Interviewer: What is the target, and where does the binder sit?

Designer: It is a bacteriocin immunity protein from Companilactobacillus. A helical minibinder of 91 residues lies across its helices and loops, at a site rich in aromatic side chains. All the structures and binding effects we discuss are computed, not measured.

Interviewer: The target sequence is: MDKNELMKLIDNAAQDENVKNDQGLFSALLLAYKNLDDGKEFRDVVRKLGGVISTYLMTHQYKAPNDLMVLAKAVQADDQKFWKGTGISHLFW

The starting binder is: SARDAFARELARAIEAADRAGDTTPLGRLQKMLLKAFYNILDAPKEDWKFLAQVAVKLAIEQMDKDGFSPSERKKIFDLIETLVNGLKAAQ

Computed backbone of the complex, before any changes:
Amino acid sequence: MDKNELMKLIDNAAQDENVKNDQGLFSALLLAYKNLDDGKEFRDVVRKLGGVISTYLMTHQYKAPNDLMVLAKAVQADDQKFWKGTGISHLFW
Amino acid sequence: SARDAFARELARAIEAADRAGDTTPLGRLQKMLLKAFYNILDAPKEDWKFLAQVAVKLAIEQMDKDGFSPSERKKIFDLIETLVNGLKAAQ
Repeated sequence: MDKNELMKLIDNAAQDENVKNDQGLFSALLLAYKNLDDGKEFRDVVRKLGGVISTYLMTHQYKAPNDLMVLAKAVQADDQKFWKGTGISHLFW
Repeated sequence: SARDAFARELARAIEAADRAGDTTPLGRLQKMLLKAFYNILDAPKEDWKFLAQVAVKLAIEQMDKDGFSPSERKKIFDLIETLVNGLKAAQ
């Protein structure tokens, strides 16, 4: 996934009315978009955004609008080093 | 249905955790995991793997933040295994 693809996913998620009403999440999406556009370090933006979205899921009963779920899956897809270090990657089908 | 059976098991476990009243970091994390998997069962089945991964990653990060001992970590990993296998069986 490249920067432009991620920026499009962020823009799509930011258009959702429930996302706009969560000011912490909405602000984080706007900042992530700006930082990517400004050429900030891609992996740092993705890691921070992933943390914000994971916290949102935990505090919203693991429910999210579809466009936010698409973004969530994209930012979490490249975490093989984390799972390898846990020794439990085999649990997930 | 297998989904409904697993949901009832989780509801009973959450009620037992509430009655136990365990406010330690271990007790809170166990209850957080039970509630997470209970809520995941209401999501589309295609999202279950991803959401379970989110919940489990958050739990592991919390153990690291709270400095869980090896015995506390074993208890959480055993619970994670039970919950993930239960979710797989319900799918």

What happens with the binder edits A55Q+V56M?

Designer: Both are in helix 3, where Ala55 rests against target Tyr62, and Val56 against target Trp83 and Phe92. Predicted binding is far weaker, so the start remains the running best. Gln55 hydrogen-bonds to the tyrosine and Met56 keeps both partners, but binder Ala36 and Leu51 lose packing. The longer side chains may push the surfaces apart.

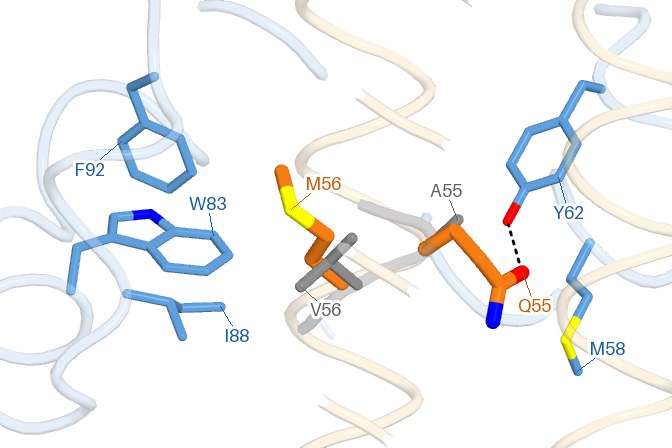
A55Q+V56M near target Tyr62, Trp83 and Phe92, with old side chains gray, new ones orange and target residues blue. Only one of the repeated predictions is pictured each time, with dashes for its possible hydrogen bonds; a bond that most other predictions lack is treated as absent in the text.

Interviewer: What about A55P+Q91R?

Designer: Ala55 touches target Tyr62, while Gln91, at the binder's tip, packs against target Trp93 and hydrogen-bonds to it. This candidate ranks lower. Both new residues keep their partners, but that hydrogen bond goes, and proline probably strains helix 3.

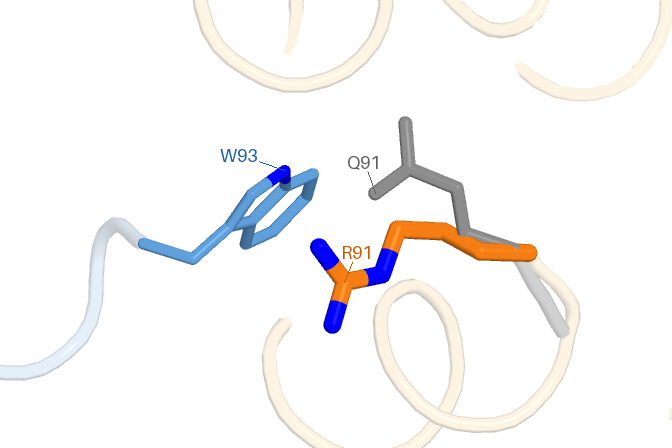
Q91R beside target Trp93.

Interviewer: And I40Y+Q91W?

Designer: Ile40, in helix 2, leans on target Tyr62, and Gln91 on target Trp93. The pair is expected to hurt badly. No reliable bound arrangement emerges, so crowding by the larger rings is only a guess.

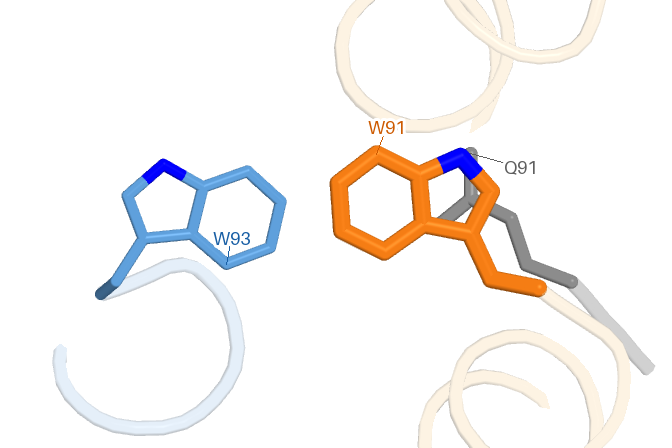
Q91W with target Trp93.

Interviewer: How does A52L+I60L fare?

Designer: In helix 3, Ala52 only grazes target Phe92, and Ile60 meets target Phe82 and Thr86. Predicted binding is about the same, and the edits are not kept. Leu60 retains both partners and Leu52 reaches target Phe92 and Trp93, but other binder residues lose contacts with those two rings. The gains and losses may cancel.

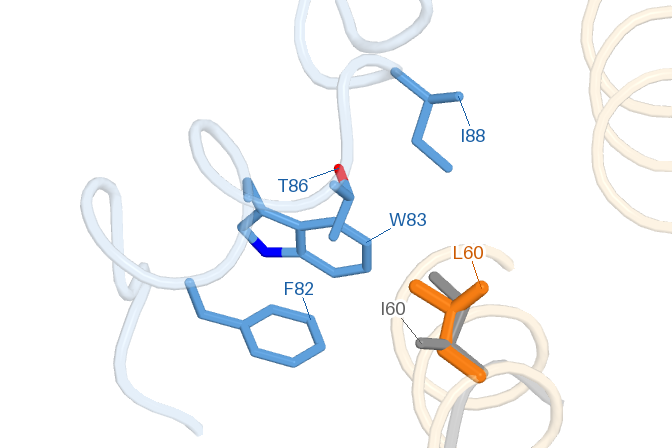
I60L near target Phe82 and Thr86.

Interviewer: What does L51W+V54Y do?

Designer: Both helix 3 residues touch target Leu57 and Tyr62; Leu51 also reaches target Met69, and Val54 target Ser54. The candidate ranks far lower. Its placement on the target is uncertain, perhaps because two large aromatics cannot fit where compact aliphatic side chains sit.

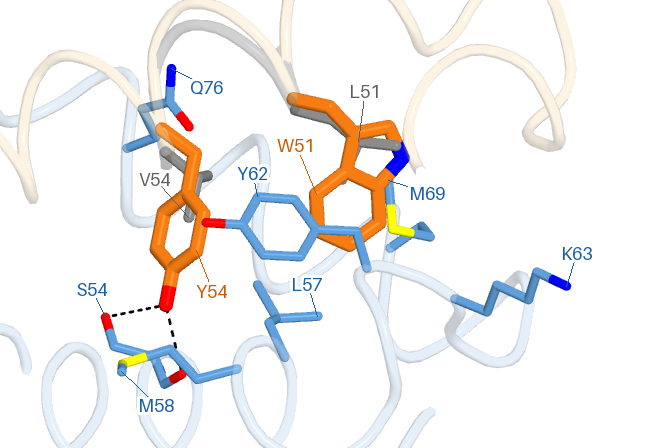
L51W+V54Y among target Ser54, Leu57, Tyr62 and Met69.

Interviewer: And D47N+Q53M?

Designer: In helix 3, Asp47 touches target Met69 and forms a salt bridge with target Lys73, while Gln53 lies against target Trp83 and Phe92. Predicted binding is stronger, making this the running best. The partners stay the same, with Asn47 replacing the salt bridge with a hydrogen bond. Flexible, nonpolar methionine plausibly suits the aromatic rings better than glutamine does, though this candidate cannot separate the edits.

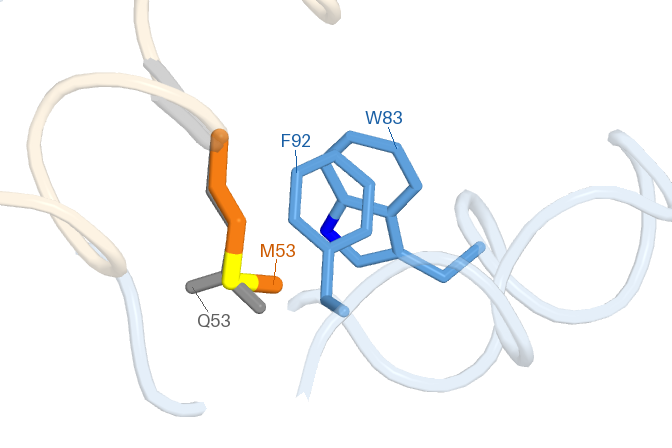
Q53M beside target Trp83 and Phe92.

Interviewer: What about adding A7K+W48R?

Designer: Neither Ala7 in helix 1 nor Trp48 in helix 3 touches the target consistently. The candidate ranks higher and becomes the running best. The new residues make no lasting contact either, while binder Val54 loses target Tyr62 and binder Gln91 loses its hydrogen bond. The contacts do not explain the gain.

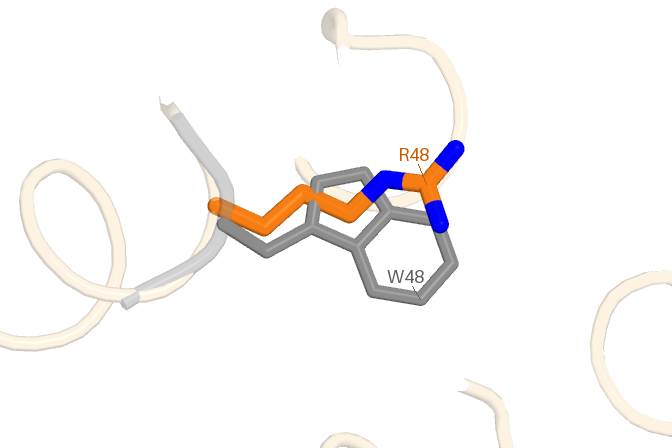
W48R, with no target residue close enough to draw.

Interviewer: How about K49R+F50W?

Designer: In helix 3, Lys49 lies along target Phe92 and Trp93, hydrogen-bonding to the latter's backbone. Phe50 nestles among target Met69, Ala72, Lys73 and Gln76. This candidate is predicted to bind worse. Arg49 keeps the hydrogen bond but loses target Phe92, and Trp50 adds target Leu57. The larger ring may fit less comfortably despite reaching further.

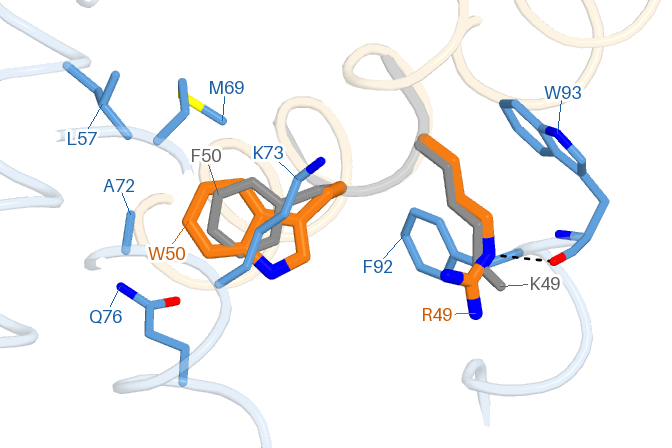
K49R+F50W with target Leu57, Met69, Lys73, Phe92 and Trp93.

Interviewer: And F50W+K57S?

Designer: Phe50 occupies that same patch. Further along helix 3, Lys57 forms a salt bridge with target Asp79 and lies against target Phe82 and Trp83. Predicted binding is much weaker. Trp50 now touches only target Lys73 and Gln76, and Ser57 only target Phe82. Serine lacks lysine's charge and long hydrocarbon stem, which probably compounds a poor fit at position 50.

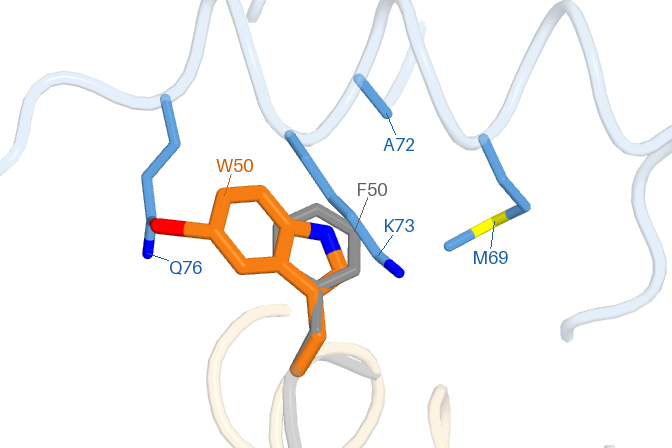
F50W among target Met69, Ala72, Lys73 and Gln76.

Interviewer: What comes of N47D+L51V?

Designer: Asn47 meets target Met69 and Lys73, and Leu51 touches target Leu57, Tyr62 and Met69. The ranking is essentially unchanged, so the running best stands. Asp47 restores the salt bridge, and Val51 keeps all three partners. This hints that Met53 matters more than Asn47 in the earlier gain, although the valine clouds the comparison.

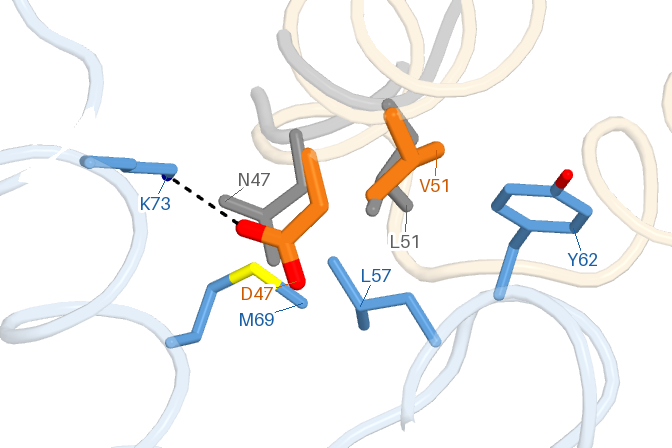
N47D+L51V near target Leu57, Tyr62, Met69 and Lys73.

Interviewer: What about R73K+Q91N?

Designer: Binder Arg73, in helix 4, has no stable target contact, and Gln91 rests on target Trp93. Predicted binding holds about level, and neither edit is carried forward. Binder Lys73 stays unengaged and Asn91 still meets the tryptophan, so these conservative swaps seem to change little.

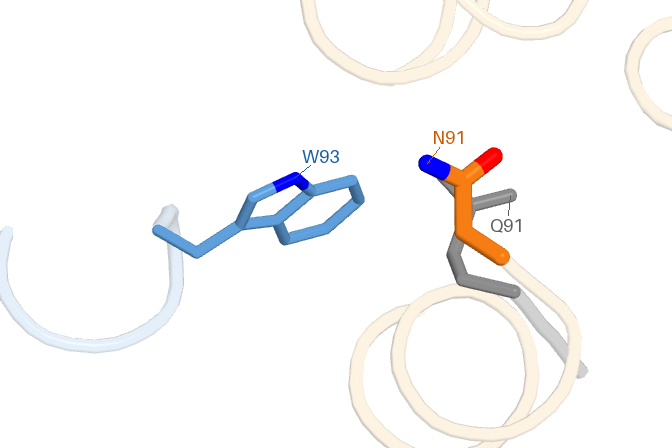
Q91N beside target Trp93.

Interviewer: And V54M+E81N?

Designer: Val54 sits against target Ser54 and Leu57, and Glu81, in helix 4, against target Leu91. Together the edits are expected to hurt. Met54 extends to target Gln76 as well, while Asn81 hardly reaches the leucine. Crowding at the first position or lost packing at the second could be responsible.

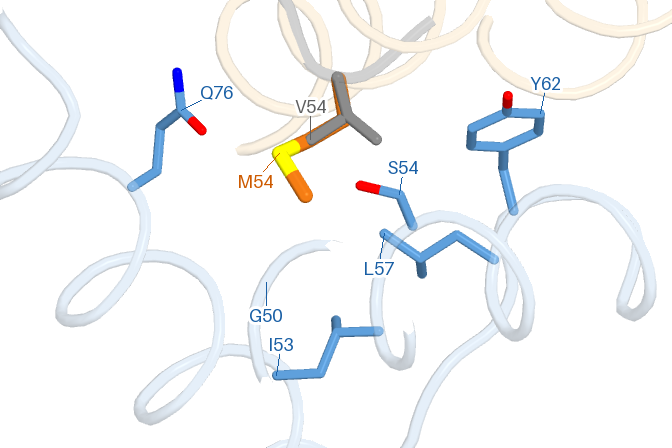
V54M near target Ser54, Leu57 and Gln76.

Interviewer: How does A36L+A55E compare?

Designer: Ala36, in helix 2, and Ala55 both lie against target Tyr62. The candidate ranks far lower. There is no trustworthy complex to read contacts from, but the small alanines may leave room for the ring that leucine and glutamate would take away.

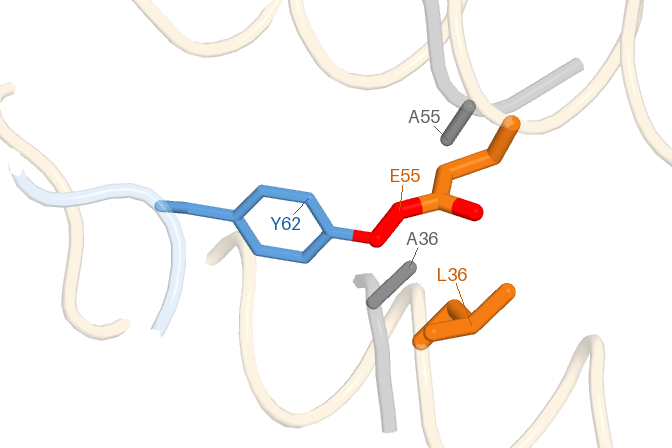
A36L+A55E with target Tyr62.

Interviewer: What happens with A52R+L58I?

Designer: Ala52 just brushes target Phe92, and Leu58, also in helix 3, contacts target Ser54 and Met58. Predicted binding is weaker. Ile58 keeps both partners, and Arg52 settles against the phenylalanine. Binder Lys49 shifts its hydrogen bond from the backbone of target Trp93 to that of Phe92, and binder Leu87 loses the tryptophan. Arginine may disturb the target's tail, though isoleucine's branching could also matter.

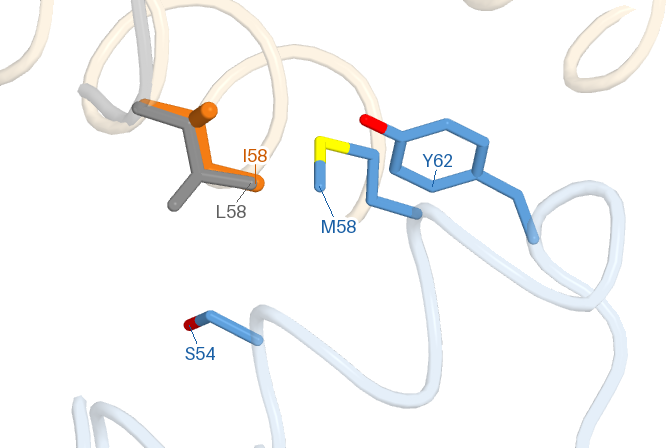
L58I near target Ser54, Met58 and Tyr62.

Interviewer: And M53V+K57V?

Designer: Met53 touches target Trp83 and Phe92, while Lys57 engages target Asp79, Phe82 and Trp83. The candidate is predicted to bind worse. Val53 keeps its partners, but Val57 retains only target Phe82, and neighbouring binder residues lose aromatic contacts. As with serine, losing lysine's reach and salt bridge is a likely cost.

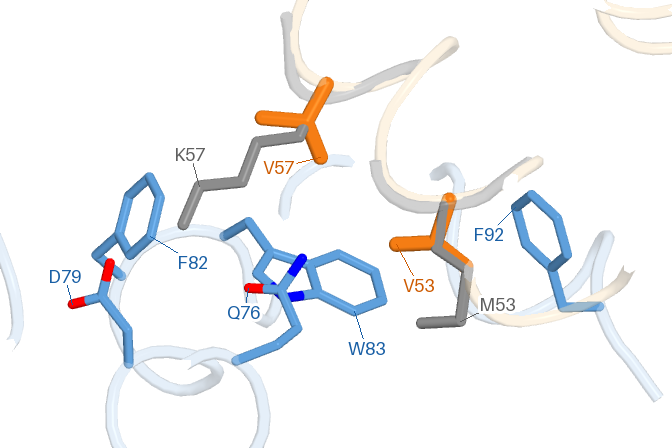
M53V+K57V among target Asp79, Phe82, Trp83 and Phe92.

Interviewer: What about F50L+A55E?

Designer: Phe50 contacts target Met69, Ala72, Lys73 and Gln76, and Ala55 contacts target Tyr62. Predicted binding is far weaker. Leu50 loses the methionine, while Glu55 gains a hydrogen bond to the tyrosine. That bond may not repay putting a charge in a tight space, and leucine may underfill its patch.

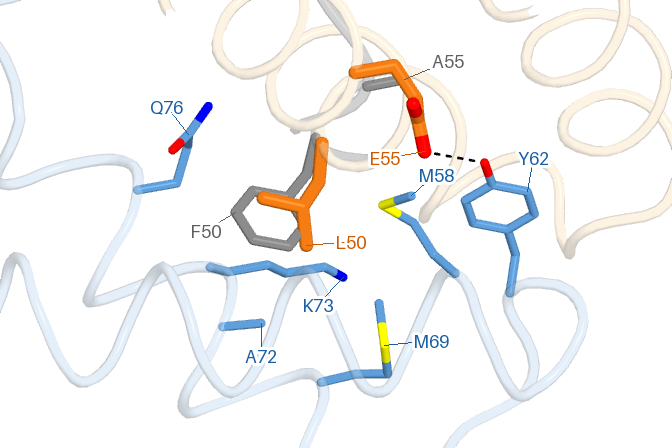
F50L+A55E with target Tyr62, Met69, Ala72, Lys73 and Gln76.

Interviewer: Which design is best overall?

Designer: The one carrying A7K+D47N+W48R+Q53M, which is predicted to bind far better than the start and has a confidently modelled interface. Its sequence is: SARDAFKRELARAIEAADRAGDTTPLGRLQKMLLKAFYNILDAPKENRKFLAMVAVKLAIEQMDKDGFSPSERKKIFDLIETLVNGLKAAQ

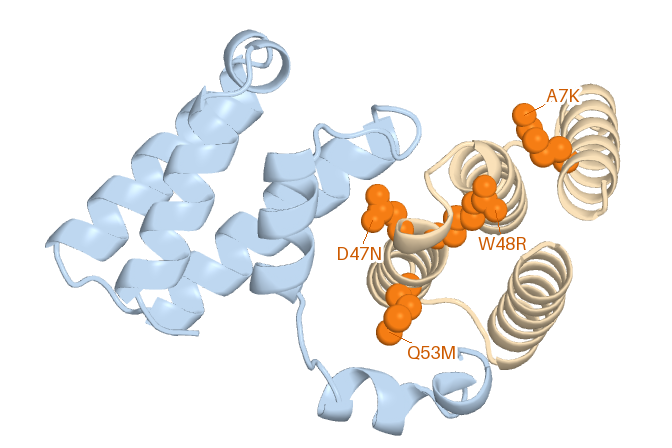
The final complex, with the target pale blue, the binder pale orange and side chains that differ from the start as orange spheres.

Interviewer: So what does this target want from a binder?

Designer: The predictions favor a closely fitted, largely nonpolar face on helix 3, supported by helix 2 at target Tyr62 and by helix 4 along target Ile88, Leu91, Phe92 and Trp93. Because the edits come in pairs, each position's preference is an inference.

On the binder, they favor Phe50 against target Met69 and Ala72, Met53 against target Trp83 and Phe92, and compact aliphatic residues at 51 and 54. Alanines at 36 and 55 leave space for target Tyr62. Lysine suits 57, where it pairs with target Asp79, and 49, where it reaches the backbone of target Trp93. Binder Lys7 and Arg48 are favored together for reasons the contacts do not reveal, while positions 47, 60 and 91 appear to accept close substitutes.

The predictions argue against bulky rings at binder positions 51 and 54, resizing Phe50, shortening Lys57, and replacing Ala55, where every candidate ranks lower even when it gains a hydrogen bond.